Nanobody substitutions against a YCII-related domain-containing protein

Target, a YCII-related domain-containing protein: MRKLKLIWDFRGPEALKIAEHHERHLKEYIQIEKLALDITGYEPLTESHAIAFMVVTEDKMIAIRDVLKPHRGQVYTK

Starting nanobody, numbered sequentially along the chain: QLQLVETGGGLVKPGGSLRLSCVVSGFTDDAITMAWVRQAPGKELEWVSSIFYKGGFAYYEDSVKGRFTISTDNAKNTLYLQMSSLKPEDTAVYYCARDGDDGSPYGYGHWGQGTQVTVSS

Predicted complex (target, then binder):
């Protein structure tokens, strides 16, 4: 089953700090919902743009997308 | 091979409207998002809007909310940006972009050539 990387974009001078906090919420969501995959992260893209991300299985993508409202999605091949 | 071709740019007066189109060839993946990104002269790239290609949400940079609408026509493999209430600050080259695979963590994996939008009296 295909894996998808759901991404939240944060912009502004606090972008990286906000992305880190968002990842913490993603980890909590995984634990509360007992999801099969525990793959999350955050990283800077520029000094004013950072992301947080979470990997989901394709069969869960729509339900999680509608609850957590990520900004972007990519195919996750790792 | 993936190709993105933007059209619809031009010169328009403040308060006017334009619709940008981006024809996508080789698109086969409904879970990947598409976006519009712009670059004003001498400025950094600025994300404008994104959409999940199938059945998803649209998102907008704060300065364009209520004025711009992103949409797709899946039958024509086309991404649109409807721009209304245009301001001089919207002057830029507009690119459509497709999000990449997980090998592109810094942003969009594929870009079009861009189309110029100029908003001037």
């Amino acid at each position: 089953m295909r894996k998808l990387k759901l991404i939240w974009d944060f912009r502004g001078p606090e972008a990286l700090k906000i992305a880190e906090h968002h990842e913490r919420h993603l980890k909590e969501y995984i634990q509360i919902e007992k999801l099969a995959l525990d793959i999350t992260g955050y990283e800077p893209l520029t000094e004013s743009h950072a992301i947080a991300f979470m990997v989901v299985t394709e069969d869960k993508m729509i339900a999680i997308r509608d609850v957590l409202k990520p900004h972007r999605g990519q195919v996750y091949t790792k | 091979q993936l190709q993105l071709v933007e059209t619809g740019g031009g010169l328009v007066k403040p308060g006017g409207s334009l619709r940008l189109s981006c024809v996508v060839s080789g698109f086969t993946d409904d879970a990947i998002t598409m976006a519009w990104v712009r670059q004003a002269p001498g400025k950094e790239l600025e994300w404008v809007s994104s959409i999940f290609y199938k059945g998803g949400f649209a998102y907008y940079e704060d300065s364009v909310k209520g004025r711009f609408t992103i949409s797709t026509d899946n039958a024509k493999n086309t991404l649109y940006l409807q721009m209304s209430s245009l301001k001089p600050e919207d002057t830029a080259v507009y690119y459509c972009a497709r999000d990449g695979d997980d090998g592109s963590p810094y942003g969009y994996g594929h870009w079009g050539q861009g189309t110029q939008v100029t908003v001037s009296s």

All structures and binding outcomes here are predicted by computation, and none is measured.

1. The first round combines G55->E in CDR2 with D99->K in CDR3, and the variant is predicted to bind far worse than its parent, the starting design. In the parent, binder D99 forms a salt bridge with target R72 and a hydrogen bond with target Q74, while G55 only grazes target R65. The variant cannot be placed on the target with confidence. A lysine facing an arginine plausibly turns attraction into repulsion, though the new glutamate may share the blame. Neither substitution is kept.

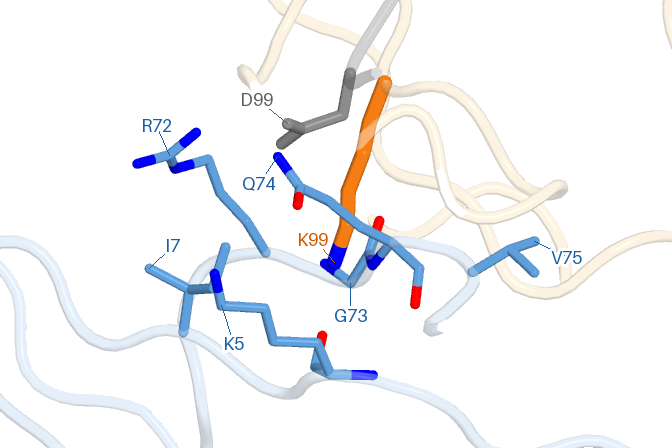
D99->K, with the variant laid onto the parent's pose, showing the old side chain in gray, the new one in orange and target K5, I7, R72, G73, Q74 and V75 in blue. Throughout, dashed lines are the polar contacts of just the one model drawn; the text follows the consensus of the predictions, so the two can differ.

2. D101->E in CDR3 leaves predicted affinity about the same. The aspartate brushes target Q74 and V75, and the longer glutamate adds only a similarly faint touch on target T77. With the charge preserved and no firm contact gained, there seems little to distinguish them. The parent stays.

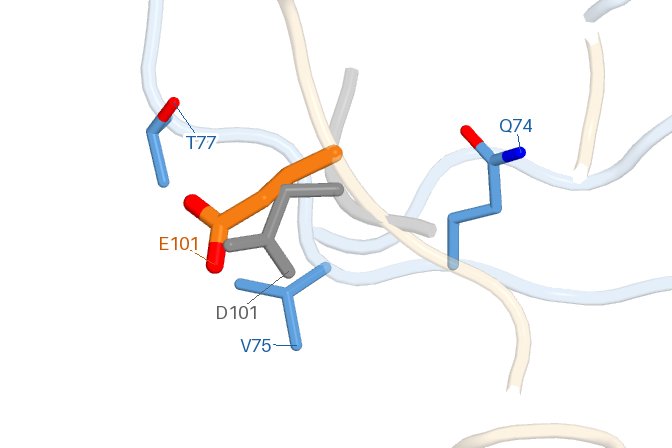
D101->E beside target Q74, V75 and T77.

3. F52->W in CDR2 is expected to enhance affinity. The phenylalanine lies against target R65, P70, H71, R72 and G73. Tryptophan keeps these neighbors, reaches target L6 and M61, and hydrogen-bonds to the backbone of target P70. The indole probably suits this pocket because it extends to nonpolar side chains and carries an NH donor that phenylalanine lacks. Elsewhere, binder I32 loses its contact with target V75, while CDR3 gains hydrogen bonds to target Q74 and V75 and a salt bridge to target K78. This variant becomes the parent.

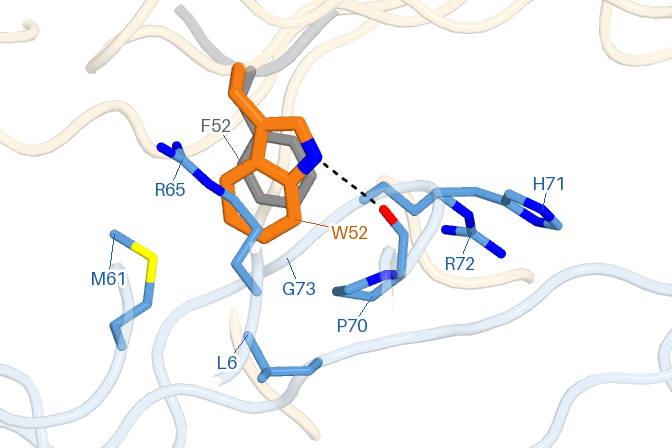
F52->W among target L6, M61, R65, P70, H71, R72 and G73.

4. Pairing K54->I in CDR2 with D101->E makes no appreciable difference to predicted binding. Binder position 54 keeps its backbone hydrogen bond to target R65, and the isoleucine adds a nonpolar contact with target I62. Binder position 101, meanwhile, gives up its backbone hydrogen bond to target Q74. The gain and loss may cancel, or both may be minor. The pair is set aside.

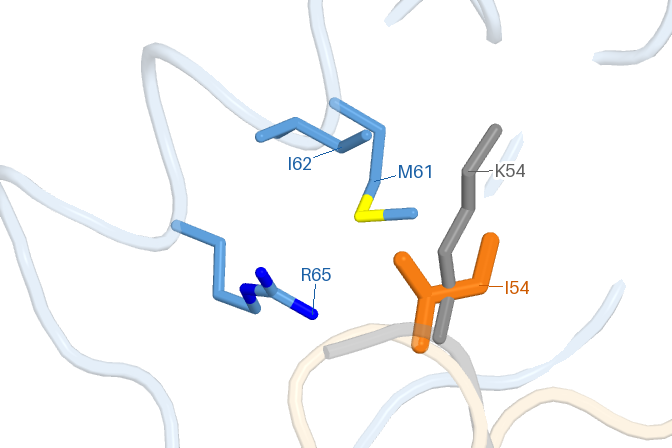
K54->I near target M61, I62 and R65.

5. With D102->E in CDR3, the nanobody is predicted to bind about as well as the parent. The aspartate engages the target's last residues, pairing backbones with V75, resting on Y76, hydrogen-bonding to T77 and forming a salt bridge with K78. Glutamate trades all this for packing and a salt bridge with target K5, and binder G100 loses its backbone bond to target V75. Such an even trade suggests that this part of the loop has more than one workable arrangement. D102 is retained.

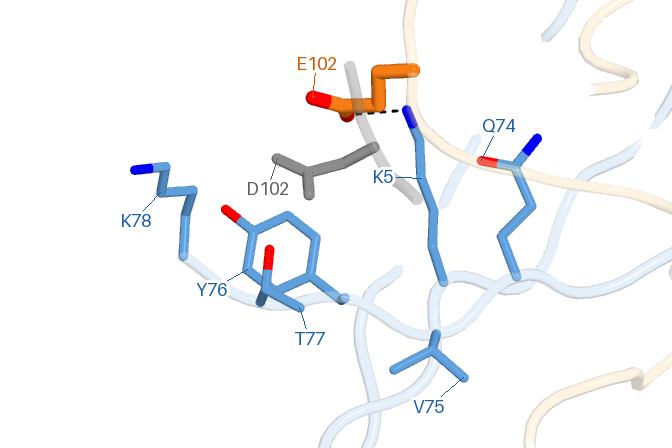
D102->E with target K5, Q74, V75, Y76, T77 and K78.

6. G103->S in CDR3 is expected to be neutral for affinity. Neither residue holds a lasting contact with the target. Small shifts appear elsewhere: binder D29 gains a salt bridge to target R2 and binder F57 and Y59 reach target K69, while binder I32 and D101 lose contacts. The parent is unchanged.

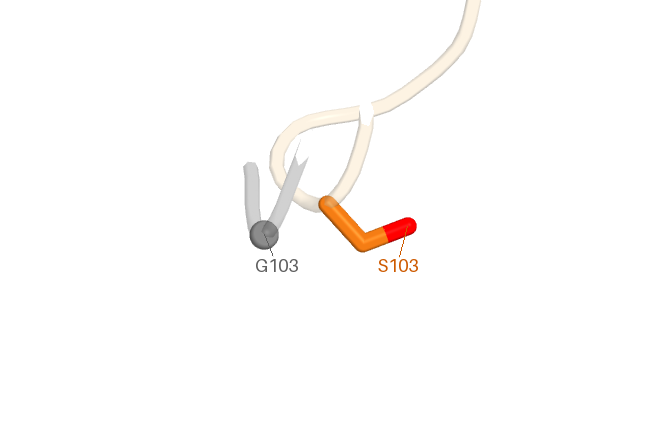
G103->S, with no target residue close enough to draw.

7. I32->V in CDR1, together with K54->I, is predicted to bind worse. Binder I32 rests on target L4, G73 and Q74, and valine, one carbon shorter, no longer reaches L4. Binder I54 again meets target I62. Binder D99 gains polar contacts with target R72 and Q74, but W52 slips off target H71, and G100 and D101 lose their backbone bonds. Since K54->I was tolerated in round 4, the valine is the likelier cause, although it is not tested alone. Both are dropped.

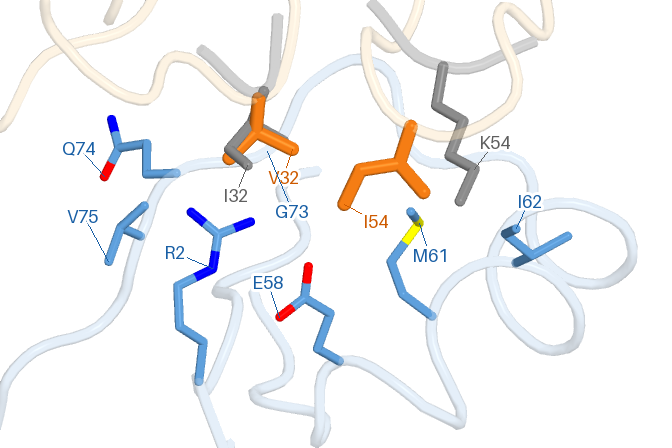
I32->V and K54->I with target R2, E58, M61, I62, G73, Q74 and V75.

8. I32->R is expected to reduce affinity sharply. The isoleucine's packing against target L4, G73 and Q74 gives way to a complex with no reliable arrangement. A long, charged side chain is probably ill suited to a spot formed partly by a leucine, and nearby target R2 may repel it. I32 stays.

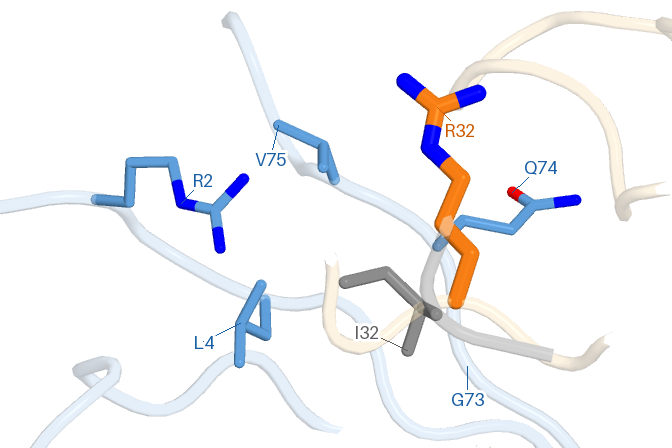
I32->R near target R2, L4, G73, Q74 and V75.

9. This round makes K54->R and F57->K in CDR2 along with D102->G, and predicted binding is worse. Arginine preserves the backbone bond to target R65. The ring of binder F57 lay against R65 and D66 on a target helix, which lysine only skims, and glycine abandons the contacts of D102 with target V75 through K78. Lost packing and extra positive charge near target R65 are both plausible costs, but their shares cannot be separated. None of the three is carried forward.

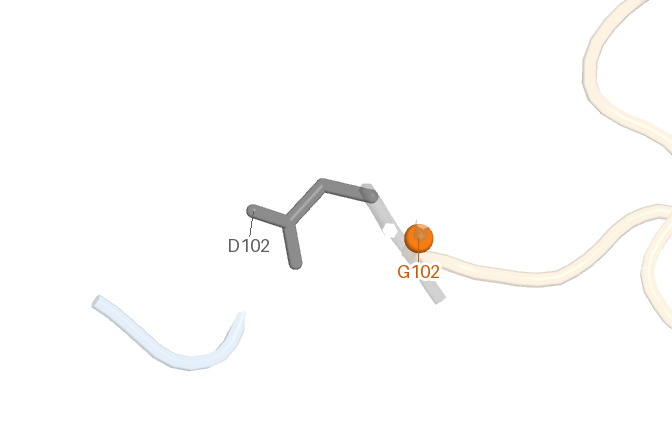
D102->G, with the old binder laid onto the new pose and no target residue close enough to draw.

10. T33->Y in CDR1 lowers expected affinity. Threonine lies against target R72 and hydrogen-bonds to the backbone of target G73, whereas tyrosine keeps only the R72 contact. Binder D99 also loses its packing with target Q74, and D102 its salt bridge with target K78. The target backbone here seems to need a hydroxyl on a short side chain, and tyrosine holds its own too far out. Threonine remains.

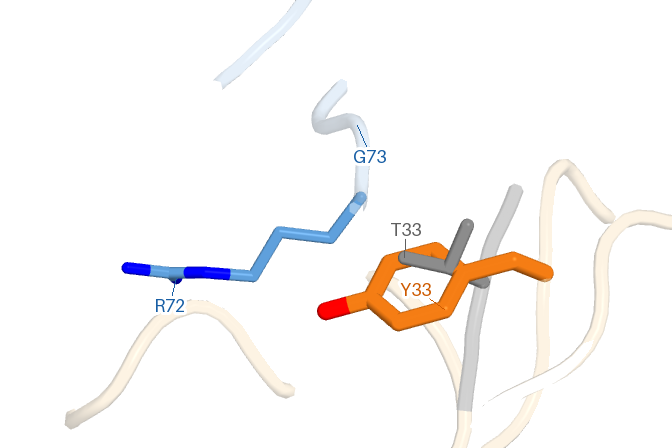
T33->Y beside target R72 and G73.

11. Y53->I in CDR2, with D101->E and Y106->L in CDR3, gives a design predicted to bind better. Binder position 53 has no stable target contact before or after. E101 loses the backbone bond to target Q74, while binder G100 switches its backbone bonding from target V75 to Q74. Where Y106 leaned on target L45, leucine only grazes target L45, T46 and R72. These contacts do not explain the gain, and no single substitution can take the credit. All three pass into the new parent.

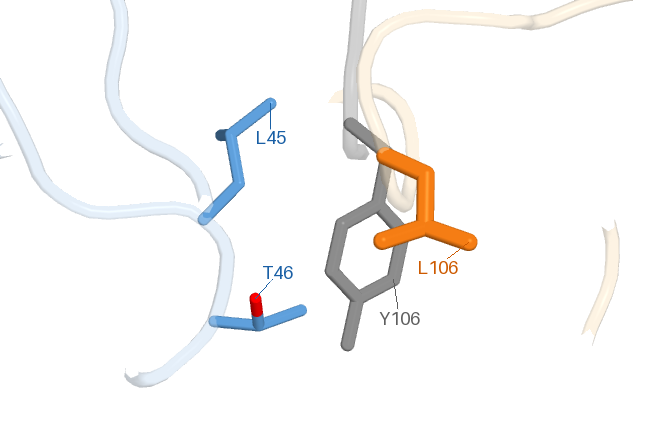
Y106->L near target L45 and T46.

12. Combining I32->V with G103->S and S104->G in CDR3 is expected to reduce affinity. Valine again keeps target G73 and Q74 but loses L4. Binder positions 103 and 104 hold no steady contact in either form, and binder Y108 gains one with target R72. The resemblance to round 7 points toward the shortened side chain at 32, though moving a glycine could also alter the loop's flexibility. The parent stands.

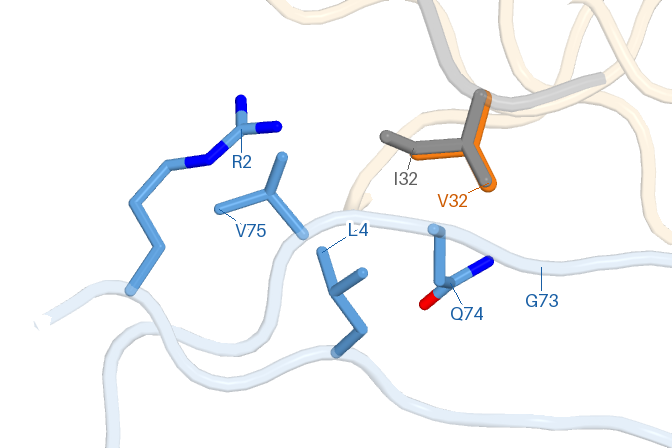
I32->V with target R2, L4, G73, Q74 and V75.

13. D29->N in CDR1 plus K54->E is predicted to bind better. Binder D29 scarcely reached target R2, and asparagine makes no lasting contact. E54 keeps the backbone bond to target R65 and adds packing against target I62, while binder Y108 settles onto target R72. Isoleucine also reached I62 without a net benefit, so replacing a positive charge with a negative one near R65 is the more appealing explanation. A contribution from N29 cannot be excluded. Both substitutions join the parent.

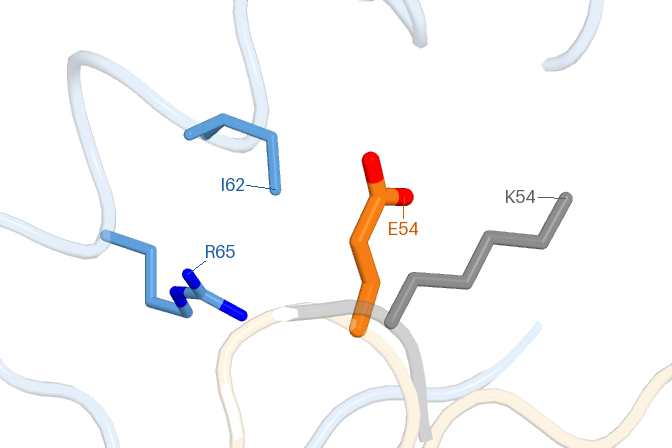
K54->E beside target I62 and R65.

14. When I32->V is paired with F57->K, expected affinity falls steeply. In this parent, I32 touches target G73, Q74 and V75, and valine loses V75. Lysine fails to replace the contact of F57 with target D66. Binder Y59 also loses its hydrogen bond to the backbone of target P70, and binder E44 comes close to the like-charged target E47. Both substitutions have appeared in earlier unfavorable combinations, which suggests that the original hydrophobic side chains matter. Neither is adopted.

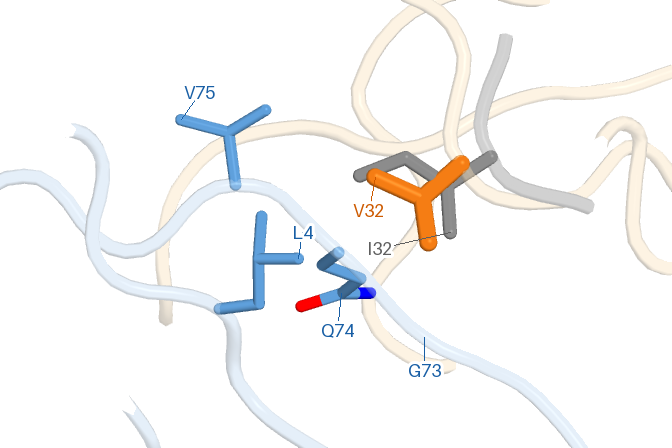
I32->V near target L4, G73, Q74 and V75.

15. The single substitution L106->W is predicted to bind far worse. Both residues hydrogen-bond through their backbone to target R72, so the contacts do not account for the drop. The indole may be hard to accommodate, but earlier parents carried tyrosine here, so aromatic rings are not simply excluded. Leucine is kept.

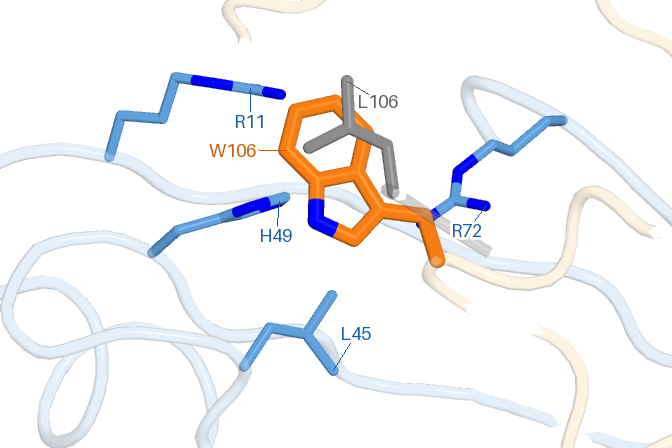
L106->W among target R11, L45, H49 and R72.

16. I32->F with G55->R brings a large loss in predicted affinity. Phenylalanine retains target V75 but leaves G73 and Q74. Binder R55 presses against target R65, which glycine had hardly approached, bringing like charges together. Its neighbor E54 loses both target I62 and the bond to R65, and W52 loses target H71. New contacts with target R11, T46 and P70 evidently do not compensate. Repulsion at 55 and a poor fit at 32 could each contribute, and the pair is discarded.

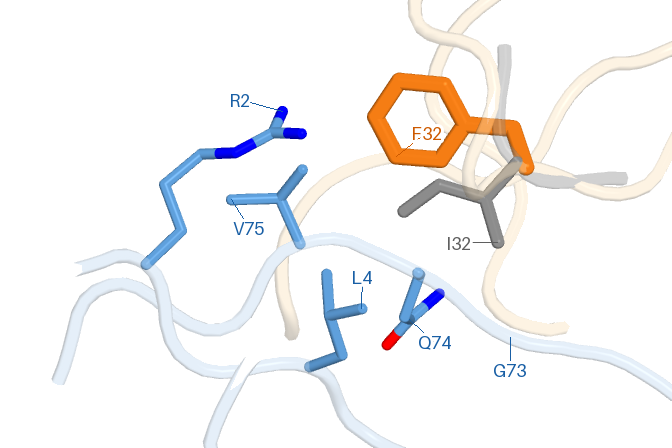
I32->F with target R2, L4, G73, Q74 and V75.

17. The reversions W52->F and E101->D, made together with L106->G, are expected to reduce affinity greatly. Phenylalanine keeps target M61, R65 and R72 but loses L6, P70, H71 and G73, along with the hydrogen bond to P70. D101 no longer rests on target T77, while G106 keeps the backbone bond to target R72. Binder F57 and G100 also lose their hold on target D66 and Q74, respectively. The result agrees with the value of tryptophan in round 3, though the CDR3 substitutions may add to the loss. The parent is retained.

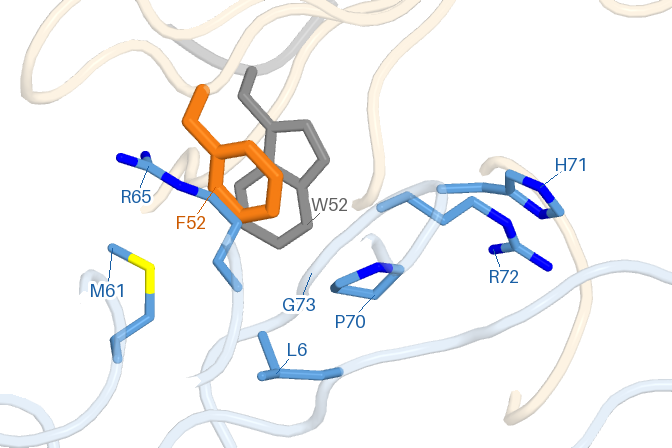
W52->F among target L6, M61, R65, P70, H71, R72 and G73.

18. With Y108->G in CDR3, the nanobody is predicted to bind far worse. Tyrosine lies against target R72, and glycine leaves nothing to take its place. Binder E54 also loses target I62, although Y59 and D102 gain contacts with target P70 and T77, respectively. Aromatic rings pair well with arginine, and this one may also support the shape of CDR3, which glycine would loosen. Y108 stays.

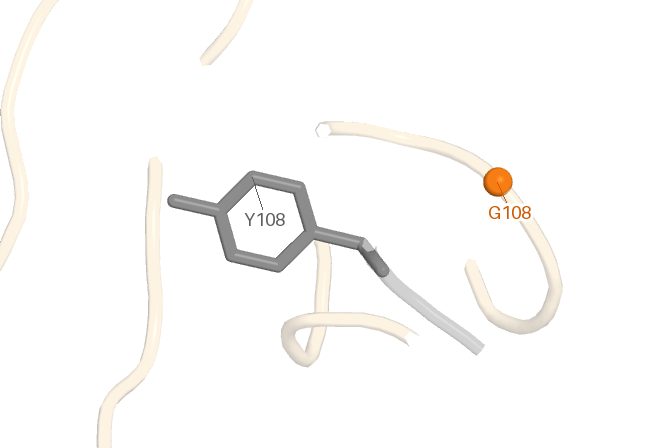
Y108->G, with the old binder laid onto the new pose and no target residue close enough to draw.

The best design is the parent from round 13, carrying D29->N, F52->W, Y53->I, K54->E, D101->E and Y106->L. It is predicted to bind far better than the starting nanobody, and its interface is modelled with confidence.

Final sequence: QLQLVETGGGLVKPGGSLRLSCVVSGFTNDAITMAWVRQAPGKELEWVSSIWIEGGFAYYEDSVKGRFTISTDNAKNTLYLQMSSLKPEDTAVYYCARDGEDGSPLGYGHWGQGTQVTVSS

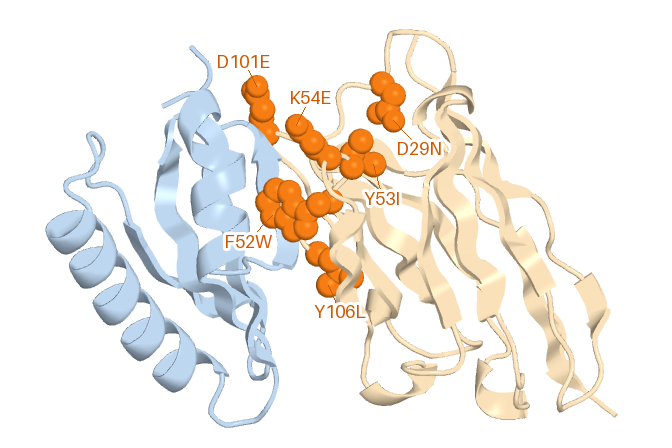
The whole final complex, with the target in pale blue, the binder in pale orange and the side chains that differ from the start as orange spheres.

The predictions favor a binder that covers target P70 through V75 and the helix bearing M61, I62, R65 and D66. The clearest preference is for tryptophan at binder position 52, which reaches target L6 and M61 and hydrogen-bonds to the backbone of P70. Around target R72, they favor a short, hydroxyl-bearing threonine at binder 33 and an aromatic tyrosine at 108. Isoleucine appears to fit at 32, since every variant with valine, phenylalanine or arginine there fares worse. Binder W47, S50 and Y59 also contact the target but are untested.

On evidence from combined substitutions only, the predictions also favor glutamate at binder 54, phenylalanine at 57 and leucine at 106, and support keeping G55 and D99. Positions 101 to 103 tolerate conservative changes. The things to avoid are new positive charges at 32, 55, 57 or 99, on a face that meets several target arginines, as well as tyrosine at 33, tryptophan at 106 and glycine in place of the ring at 108.